Exploring a minibinder against a fungal ubiquitin-like protein

The target is a ubiquitin-like protein from the fungal family Gloeophyllaceae, possibly one domain of a longer chain, and the starting design is a helical minibinder of 78 residues. Every structure and outcome here comes from computation, and no affinity has been measured.

Target sequence: MTDDPPSTSASPKKPALQIQLIFQNNVIPFRVRPNTPARKFLDTALNMWHLDRGSVRFVYNGKRVREEDTPEQLGMENGDEVDVLIEQFGGSSS

Starting design: SPELERLIELGRNAIKLSEEEAKEVAKRLVDMYKNDGSVRNASPEIRQAFLNALLPLYVVIDDDEDIEKAIKSVIDSQ

Computed backbone of the complex, before any changes:
């Protein structure tokens, strides 16, 4: 019986992470697996906030999050936050 | 509909549900959408509340392909 921090498990499943998407003063928490494509939770946030895909960018740890990235690839940990920021264009609007 | 309101509240708090609870709530929401015209024809506010409940469940449910496809179908029909 030794003090081994990780539980010895034959299970191939990776534990889910709790992350938060933040848009201005609004927060949406998500529970995602490390291998889930970011588009799943990014598209969800866009739908809930009524945002167009081209109107915002997603930033984690100073880097832009792309829809094919995964939390594992980005090095996300439980409790991390993703910022949703309005995309700045050349100033044209209709 | 008191059942719809309860399910919506549970879905909004999907992160607090167990994996099995999340699947059960999602199954009920999908079933109501497909079988109950009152959800599909509801006011924009009610349809948005429904979507706001179903979307977090969709993200949480990652190991059941059948229910993921069912949820996606409802989301895409919006």
């Amino acid at each position: 019986m030794t003090d081994d921090p990780p539980s010895t498990s034959a299970s191939p499943k990776k534990p889910a992470l709790q992350i938060q998407l933040i848009f201005q003063n609004n927060v949406i928490p998500f529970r995602v697996r490390p291998n889930t494509p970011a588009r799943k939770f990014l598209d969800t946030a866009l739908n809930m906030w009524h945002l167009d895909r081209g109107s915002v960018r997603f930033v984690y740890n100073g880097k832009r999050v792309r829809e094919e990235d995964t939390p594992e690839q980005l090095g996300m940990e439980n409790g991390d936050e993703v910022d949703v920021l309005i995309e700045q264009f050349g100033g044209s609007s209709s | 509909s008191p059942e719809l309101e309860r399910l919506i509240e549970l879905g909004r708090n999907a992160i607090k549900l167990s994996e099995e609870e999340a699947k059960e709530v999602a199954k009920r929401l999908v079933d109501m959408y497909k079988n109950d015209g009152s959800v599909r024809n509801a006011s924009p506010e009610i349809r948005q509340a429904f979507l706001n409940a179903l979307l977090p469940l969709y993200v949480v449910i990652d190991d059941d392909e059948d229910i993921e496809k069912a949820i996606k179908s409802v989301i895409d029909s919006q």

The binder's fourth helix lies against a helix of the target, with binder residues L55, P56 and V59 meeting a largely nonpolar patch that includes target F30, F41, T44 and M48. A binder loop carrying I15 and L17 hydrogen bonds to target R31 on a neighboring strand, while acidic binder residues pair with target K13, R33 and K40. Each round mutates the best design so far and is compared with it.

Round 1 makes I15T and P56M. Loop residue I15 rests against target Q18, P29 and R31, while P56, in helix 4, touches only target M48. For this variant, predicted affinity rises, and both mutations are carried forward. T15 keeps the backbone hydrogen bond to R31 and trades Q18 for target F30. M56 reaches target I28 and F30 as well as M48. The long, flexible methionine probably fills nonpolar space that proline cannot reach, though the two mutations share the credit.

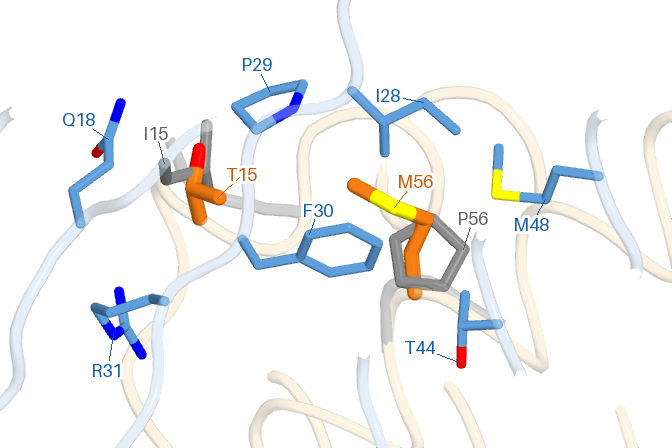
I15T and P56M near target I28, P29, F30, R31 and M48, with old side chains in gray, new ones in orange and target residues in blue. Throughout, dashed lines are the polar contacts of just the one model drawn; the text goes by what most predictions agree on, which may be fewer bonds.

Round 2 pairs I61A with I75V. I61, in the loop after helix 4, makes a backbone hydrogen bond to target K40, and I75, in helix 5, grazes target N47. The predicted outcome is a loss of binding, so the pair is dropped. Neither smaller residue keeps a consistent contact. Alanine has the same backbone as isoleucine, so the lost bond suggests that side-chain bulk helps hold this loop in position.

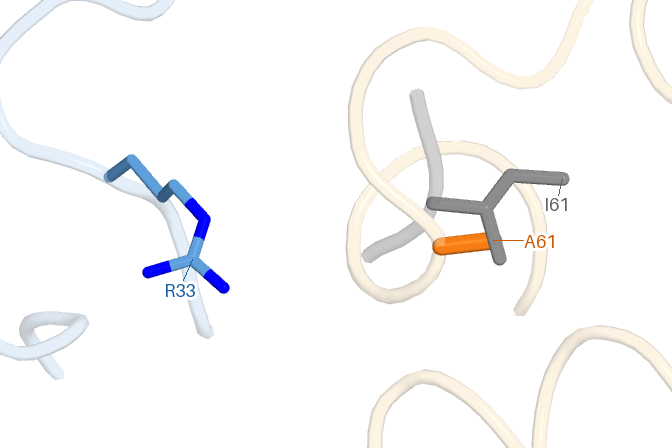
I61A, shown with target R33.

Round 3 tries Y58D and V60M in helix 4. Y58 lies against target K40 and hydrogen bonds to it through the backbone, while V60 contacts target R31 and has a backbone bond to target R33. The pair appears to leave modelled binding about the same and is not kept. D58 retains the hydrogen bond and forms a salt bridge with K40, while M60 only brushes R31. The new charge pair may offset the lost packing.

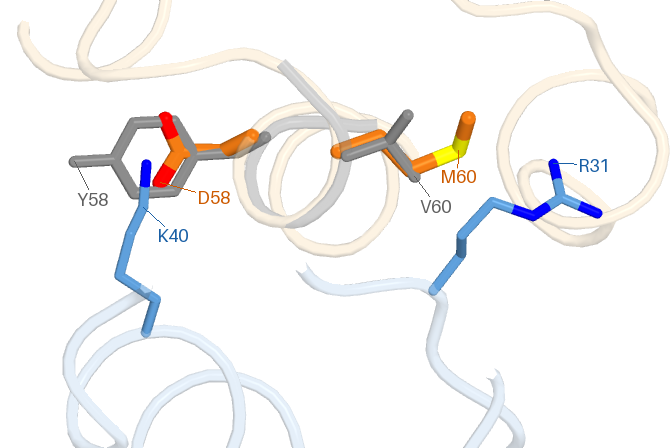
Y58D and V60M, shown with target R31 and K40.

Round 4 brings P2S in helix 1 and I67L in helix 5, where neither original residue has a lasting contact with the target. The computed verdict is that they stabilize binding, and both join the best design so far. The new residues stay off the interface too. Binder D62 settles against target R33, while V60 loosens from target R31 and D63 loses a salt bridge to target K40. These shifts do not clearly explain the gain.

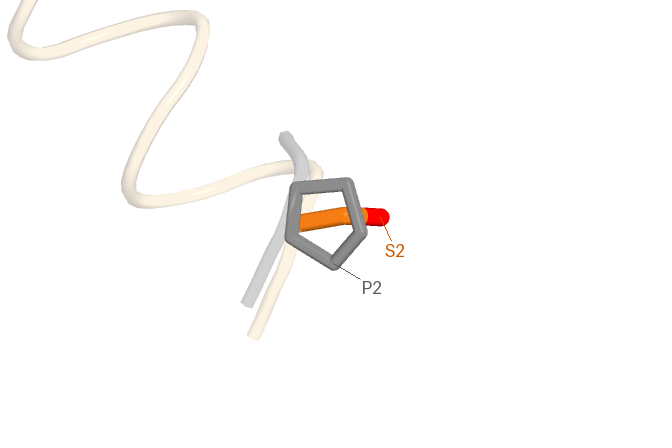
P2S, with no target residue near enough to draw.

Round 5 applies Y58D and V60M to this updated design, where Y58 still leans on target K40 and V60 only skims target R31. Predicted affinity falls, and the pair is set aside. M60 sits more firmly against R31, but D58 keeps just the backbone bond to K40, with no salt bridge this time. Giving up the tyrosine's packing without a charge pair in return could explain the difference from round 3.

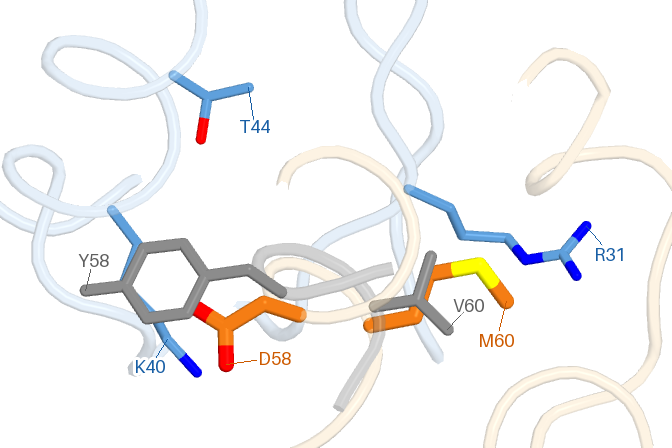
Y58D and V60M, shown with target R31, K40 and T44.

Round 6 combines L55N and D62K. L55, in helix 4, rests on target T44 and N47, and loop residue D62 meets target R33 and makes a backbone bond to target K40. The result is a large predicted loss of binding, and both are discarded. The variant cannot be placed on the target reliably, so there are no new contacts to read. A polar amide in the nonpolar patch and a positive charge beside R33 and K40 are both plausible causes.

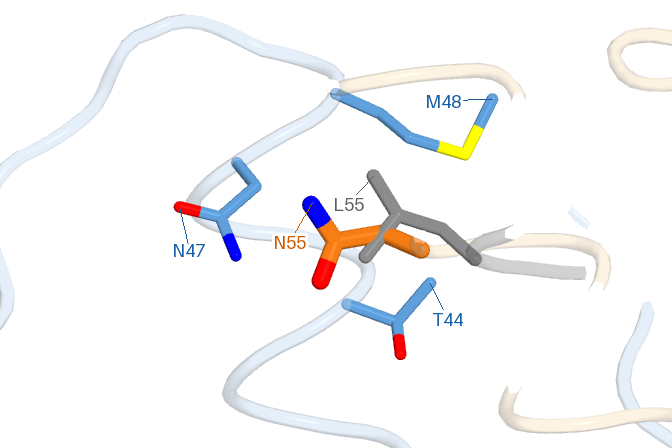
L55N, shown with target T44, N47 and M48.

Round 7 tests A22V and Q48D. A22, in helix 2, makes no regular target contact, and Q48, in helix 4, lightly touches target H50. The pair appears to impair binding in the model and is left behind. V22 stays clear of the target, D48 still grazes H50, and binder E68 gains a salt bridge to target K40. The contacts offer no explanation for the loss.

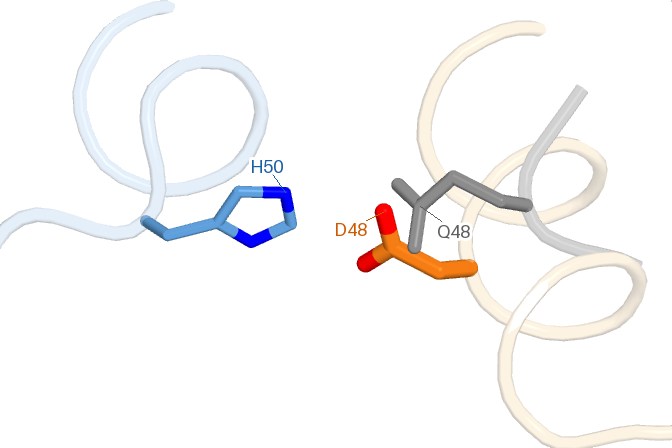
Q48D, shown with target H50.

Round 8 pairs V60M with E65P. V60 has only a glancing contact with target R31, and E65, in helix 5, has no stable contact. The prediction marks the pair as destabilizing for binding, so neither stays. M60 remains marginal at R31 and P65 is off the interface, although binder T15 and E68 each gain a contact. Proline might disturb its helix, but the interface itself shows no clear cause.

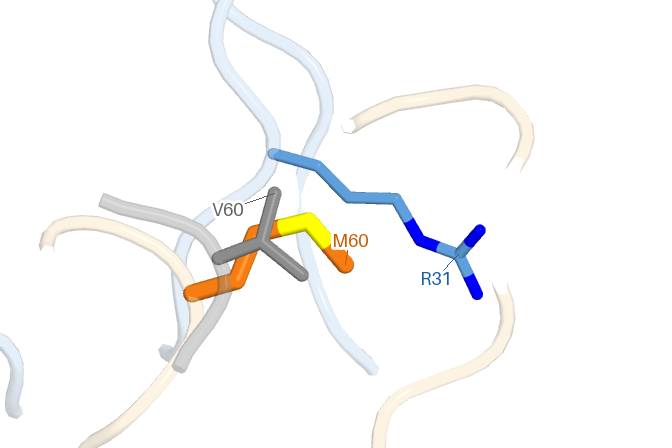
V60M, shown with target R31.

Round 9 makes T15I and N52P. T15 sits against target P29 and F30 with a backbone bond to target R31, and N52, in helix 4, rests on target M48. Predicted affinity drops, and the best design so far is unchanged. I15 keeps those contacts and adds target Q18, whereas P52 almost lets go of M48. Proline lacks the backbone NH that a helix uses for hydrogen bonding, making it the likelier culprit, though it is not tested alone.

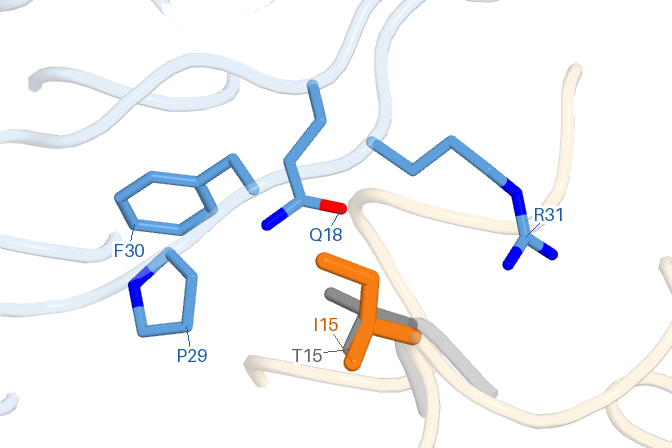
T15I, shown with target Q18, P29, F30 and R31.

Round 10 is a single mutation, A49R, at a helix 4 position with no persistent target contact. The computed outcome is no real change in binding, and alanine stays. The arginine finds no partner either, which suggests that this position has room for a long, charged side chain but gains nothing from it.

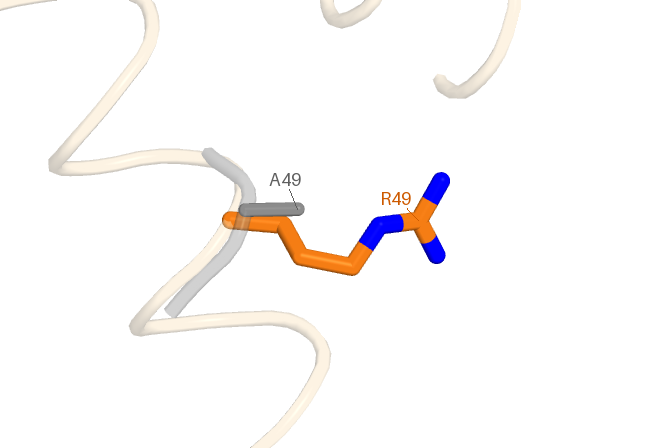
A49R, with no target residue within drawing range.

Round 11 combines V59A and D63S. V59, in helix 4, nestles among target F30, F41 and T44, while loop residue D63 now has no firm contact. The mutations appear to impair modelled binding severely and are rejected. Of those three partners A59 keeps only F30, and it forms a new backbone-to-backbone bond with target R31. Binder T15 loses its hold on F30 and R31, and N52 leaves target M48. Alanine probably underfills the pocket and lets the binder shift, although D63S may contribute.

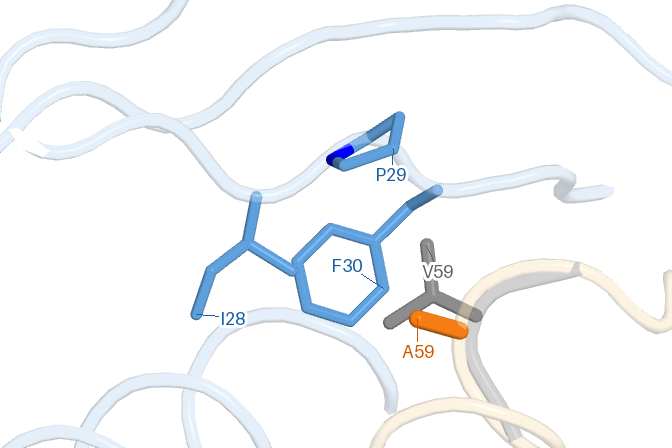
V59A near target I28, P29 and F30, with the old binder laid onto the new pose.

Round 12 tries E19D alone. E19, in helix 2, forms a salt bridge with target R33. The model judges the mutation stabilizing for binding, and it is carried forward. D19 pairs with target R31 instead, and binder T15 and V60 both close in on that arginine. Aspartate carries the same charge on a side chain one carbon shorter, and it may hold R31 where its neighbors can pack around it.

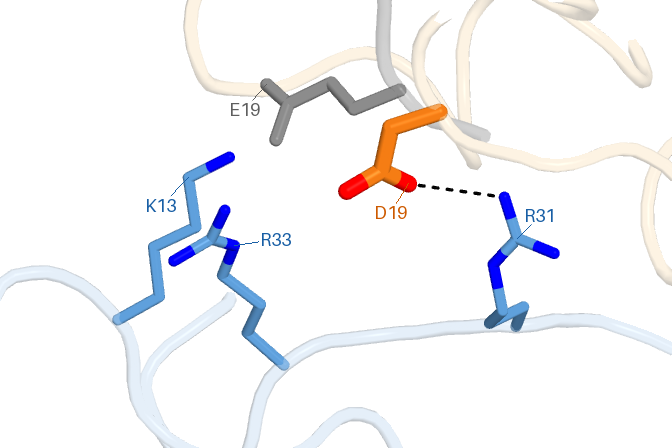
E19D, shown with target K13, R31 and R33.

Round 13 makes L17Y and D19S. Both original residues engage target R31, L17 through a backbone hydrogen bond and D19 through its salt bridge. Predicted affinity falls sharply, and the pair is dropped. Y17 only brushes R31, S19 has no dependable contact, and binder T15 and V60 also come away from the arginine. Serine cannot replace the charge, and the bulky ring may displace the loop, so either could undo this cluster.

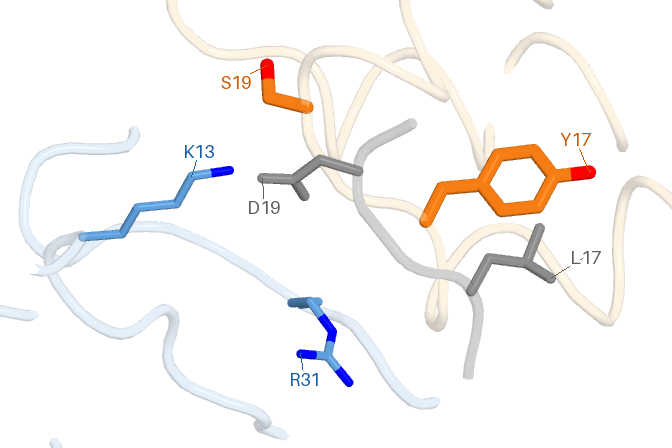
D19S and L17Y, shown with target K13 and R31.

Round 14 tests L55S and Y58A in helix 4. L55 now covers target T44, N47 and M48, and Y58 lies along target K40 with its backbone bond in place. The expected outcome is weaker binding, so both are passed over. S55 just grazes T44, and A58 just grazes K40. The small side chains presumably bury too little of the target helix, though their separate costs are unknown.

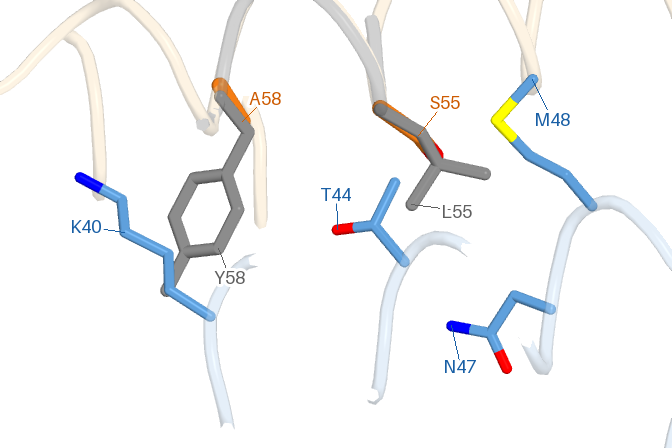
L55S and Y58A, shown with target K40, T44, N47 and M48.

Round 15 makes L17F by itself, at the loop position whose backbone bonds to target R31. It appears to weaken predicted binding greatly, and leucine stays. F17 keeps the bond, but binder T15 loses target P29 and M56 loses target I28. Together with the tyrosine variant, this suggests that an aromatic ring fits poorly here and disturbs the surrounding interface.

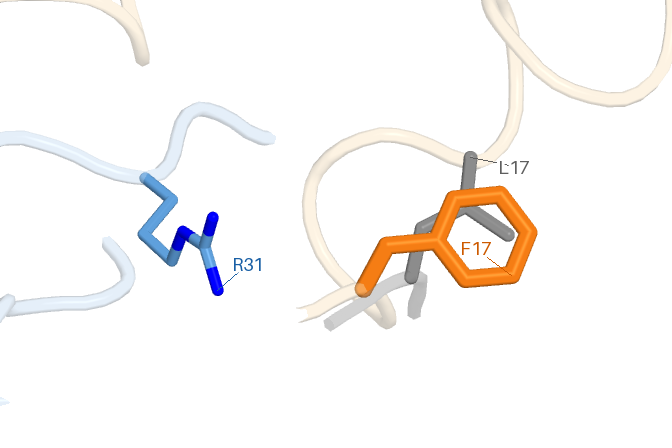
L17F, shown with target R31.

Round 16 tries K16R in the same loop, where K16 makes only passing contact with target R31. The computed verdict is neutral for binding, and the mutation is not adopted. R16 touches R31 just as lightly, as might be expected when one long, positive side chain replaces another at the fringe of the interface.

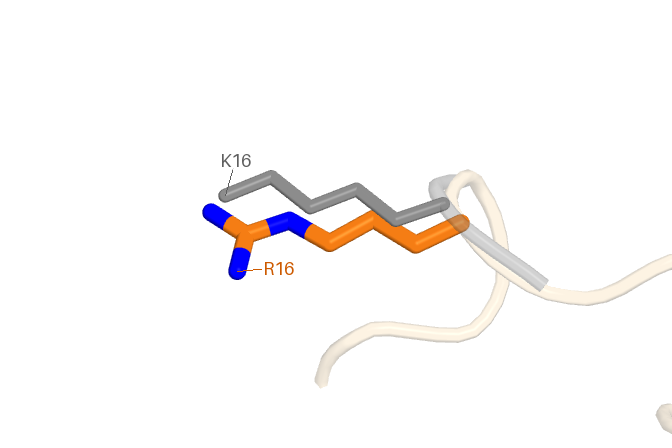
K16R, with no target residue close enough to appear.

Round 17 pairs V59I with E68D. V59 occupies the pocket of target F30, F41 and T44, and E68, in helix 5, forms a salt bridge with target K40. For this variant, predicted affinity is far lower, and neither mutation is kept. I59 retains the pocket contacts and adds K40, but D68 loses the salt bridge and binder D62 no longer rests against target R33. Isoleucine may crowd the pocket, aspartate may be too short to reach, or both.

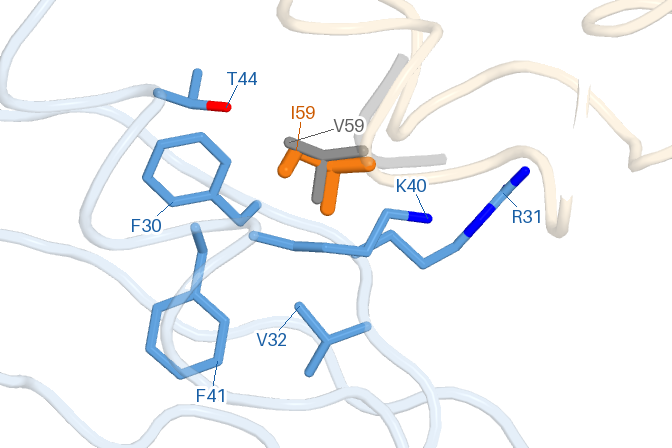
V59I, shown with target F30, K40, F41 and T44.

Round 18 combines I61V and D63I in the loop after helix 4. I61 makes its backbone bond to target K40, and D63 has no settled partner. The predicted outcome is a large loss of binding, and the pair is discarded. V61 is left with a faint K40 contact, I63 skims target R33, and binder T15 no longer lies against target R31. As in round 2, a smaller residue at 61 accompanies loss of the bond, though removing an acid near the target's basic residues may also matter.

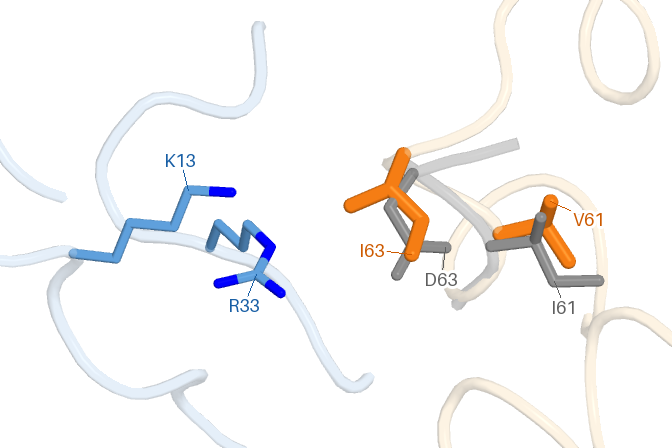
I61V and D63I, shown with target K13 and R33.

The best design overall comes from round 12 and carries P2S, I15T, E19D, P56M and I67L. Its predicted binding is far better than that of the starting design, and its interface is modelled with confidence.

Final design: SSELERLIELGRNATKLSDEEAKEVAKRLVDMYKNDGSVRNASPEIRQAFLNALLMLYVVIDDDEDLEKAIKSVIDSQ

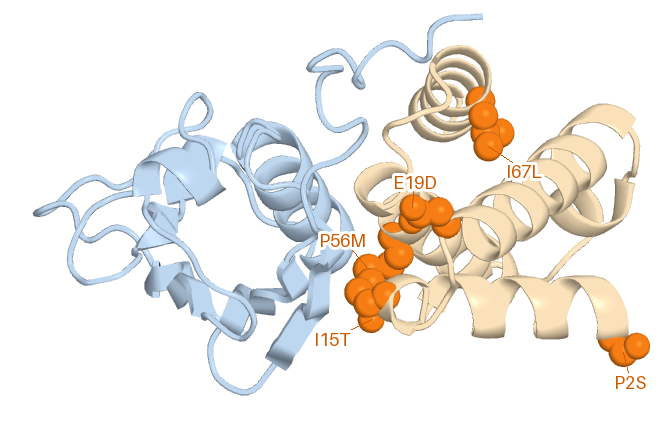
The whole final complex, with the target in pale blue, the binder in pale orange and side chains that differ from the start as orange spheres.

The predictions favor a binder that covers the target's nonpolar patch with well-fitted side chains from helix 4. That means valine at 59 among target F30, F41 and T44, methionine at 56 reaching target I28, P29, F30 and M48, and leucine at 55 across target T44, N47 and M48. Binder N52 and Y58 flank them, against target M48 and K40.

Around that patch, the predictions favor acids and backbone hydrogen bonds facing the target's basic residues. Target R31 takes backbone bonds from binder T15 and L17, packing from V60 and a salt bridge from a short aspartate at 19. Target R33 pairs with binder D62, while target K40 pairs with E68 and bonds to the backbones of Y58 and I61.

The clearest thing to avoid is an aromatic ring at binder position 17. With less certainty, because the mutations come in pairs, the predictions also disfavor resizing V59, shrinking I61, putting small or polar residues at 55, placing proline at 52, and removing, reversing or shortening the acids that pair with R31, R33 and K40.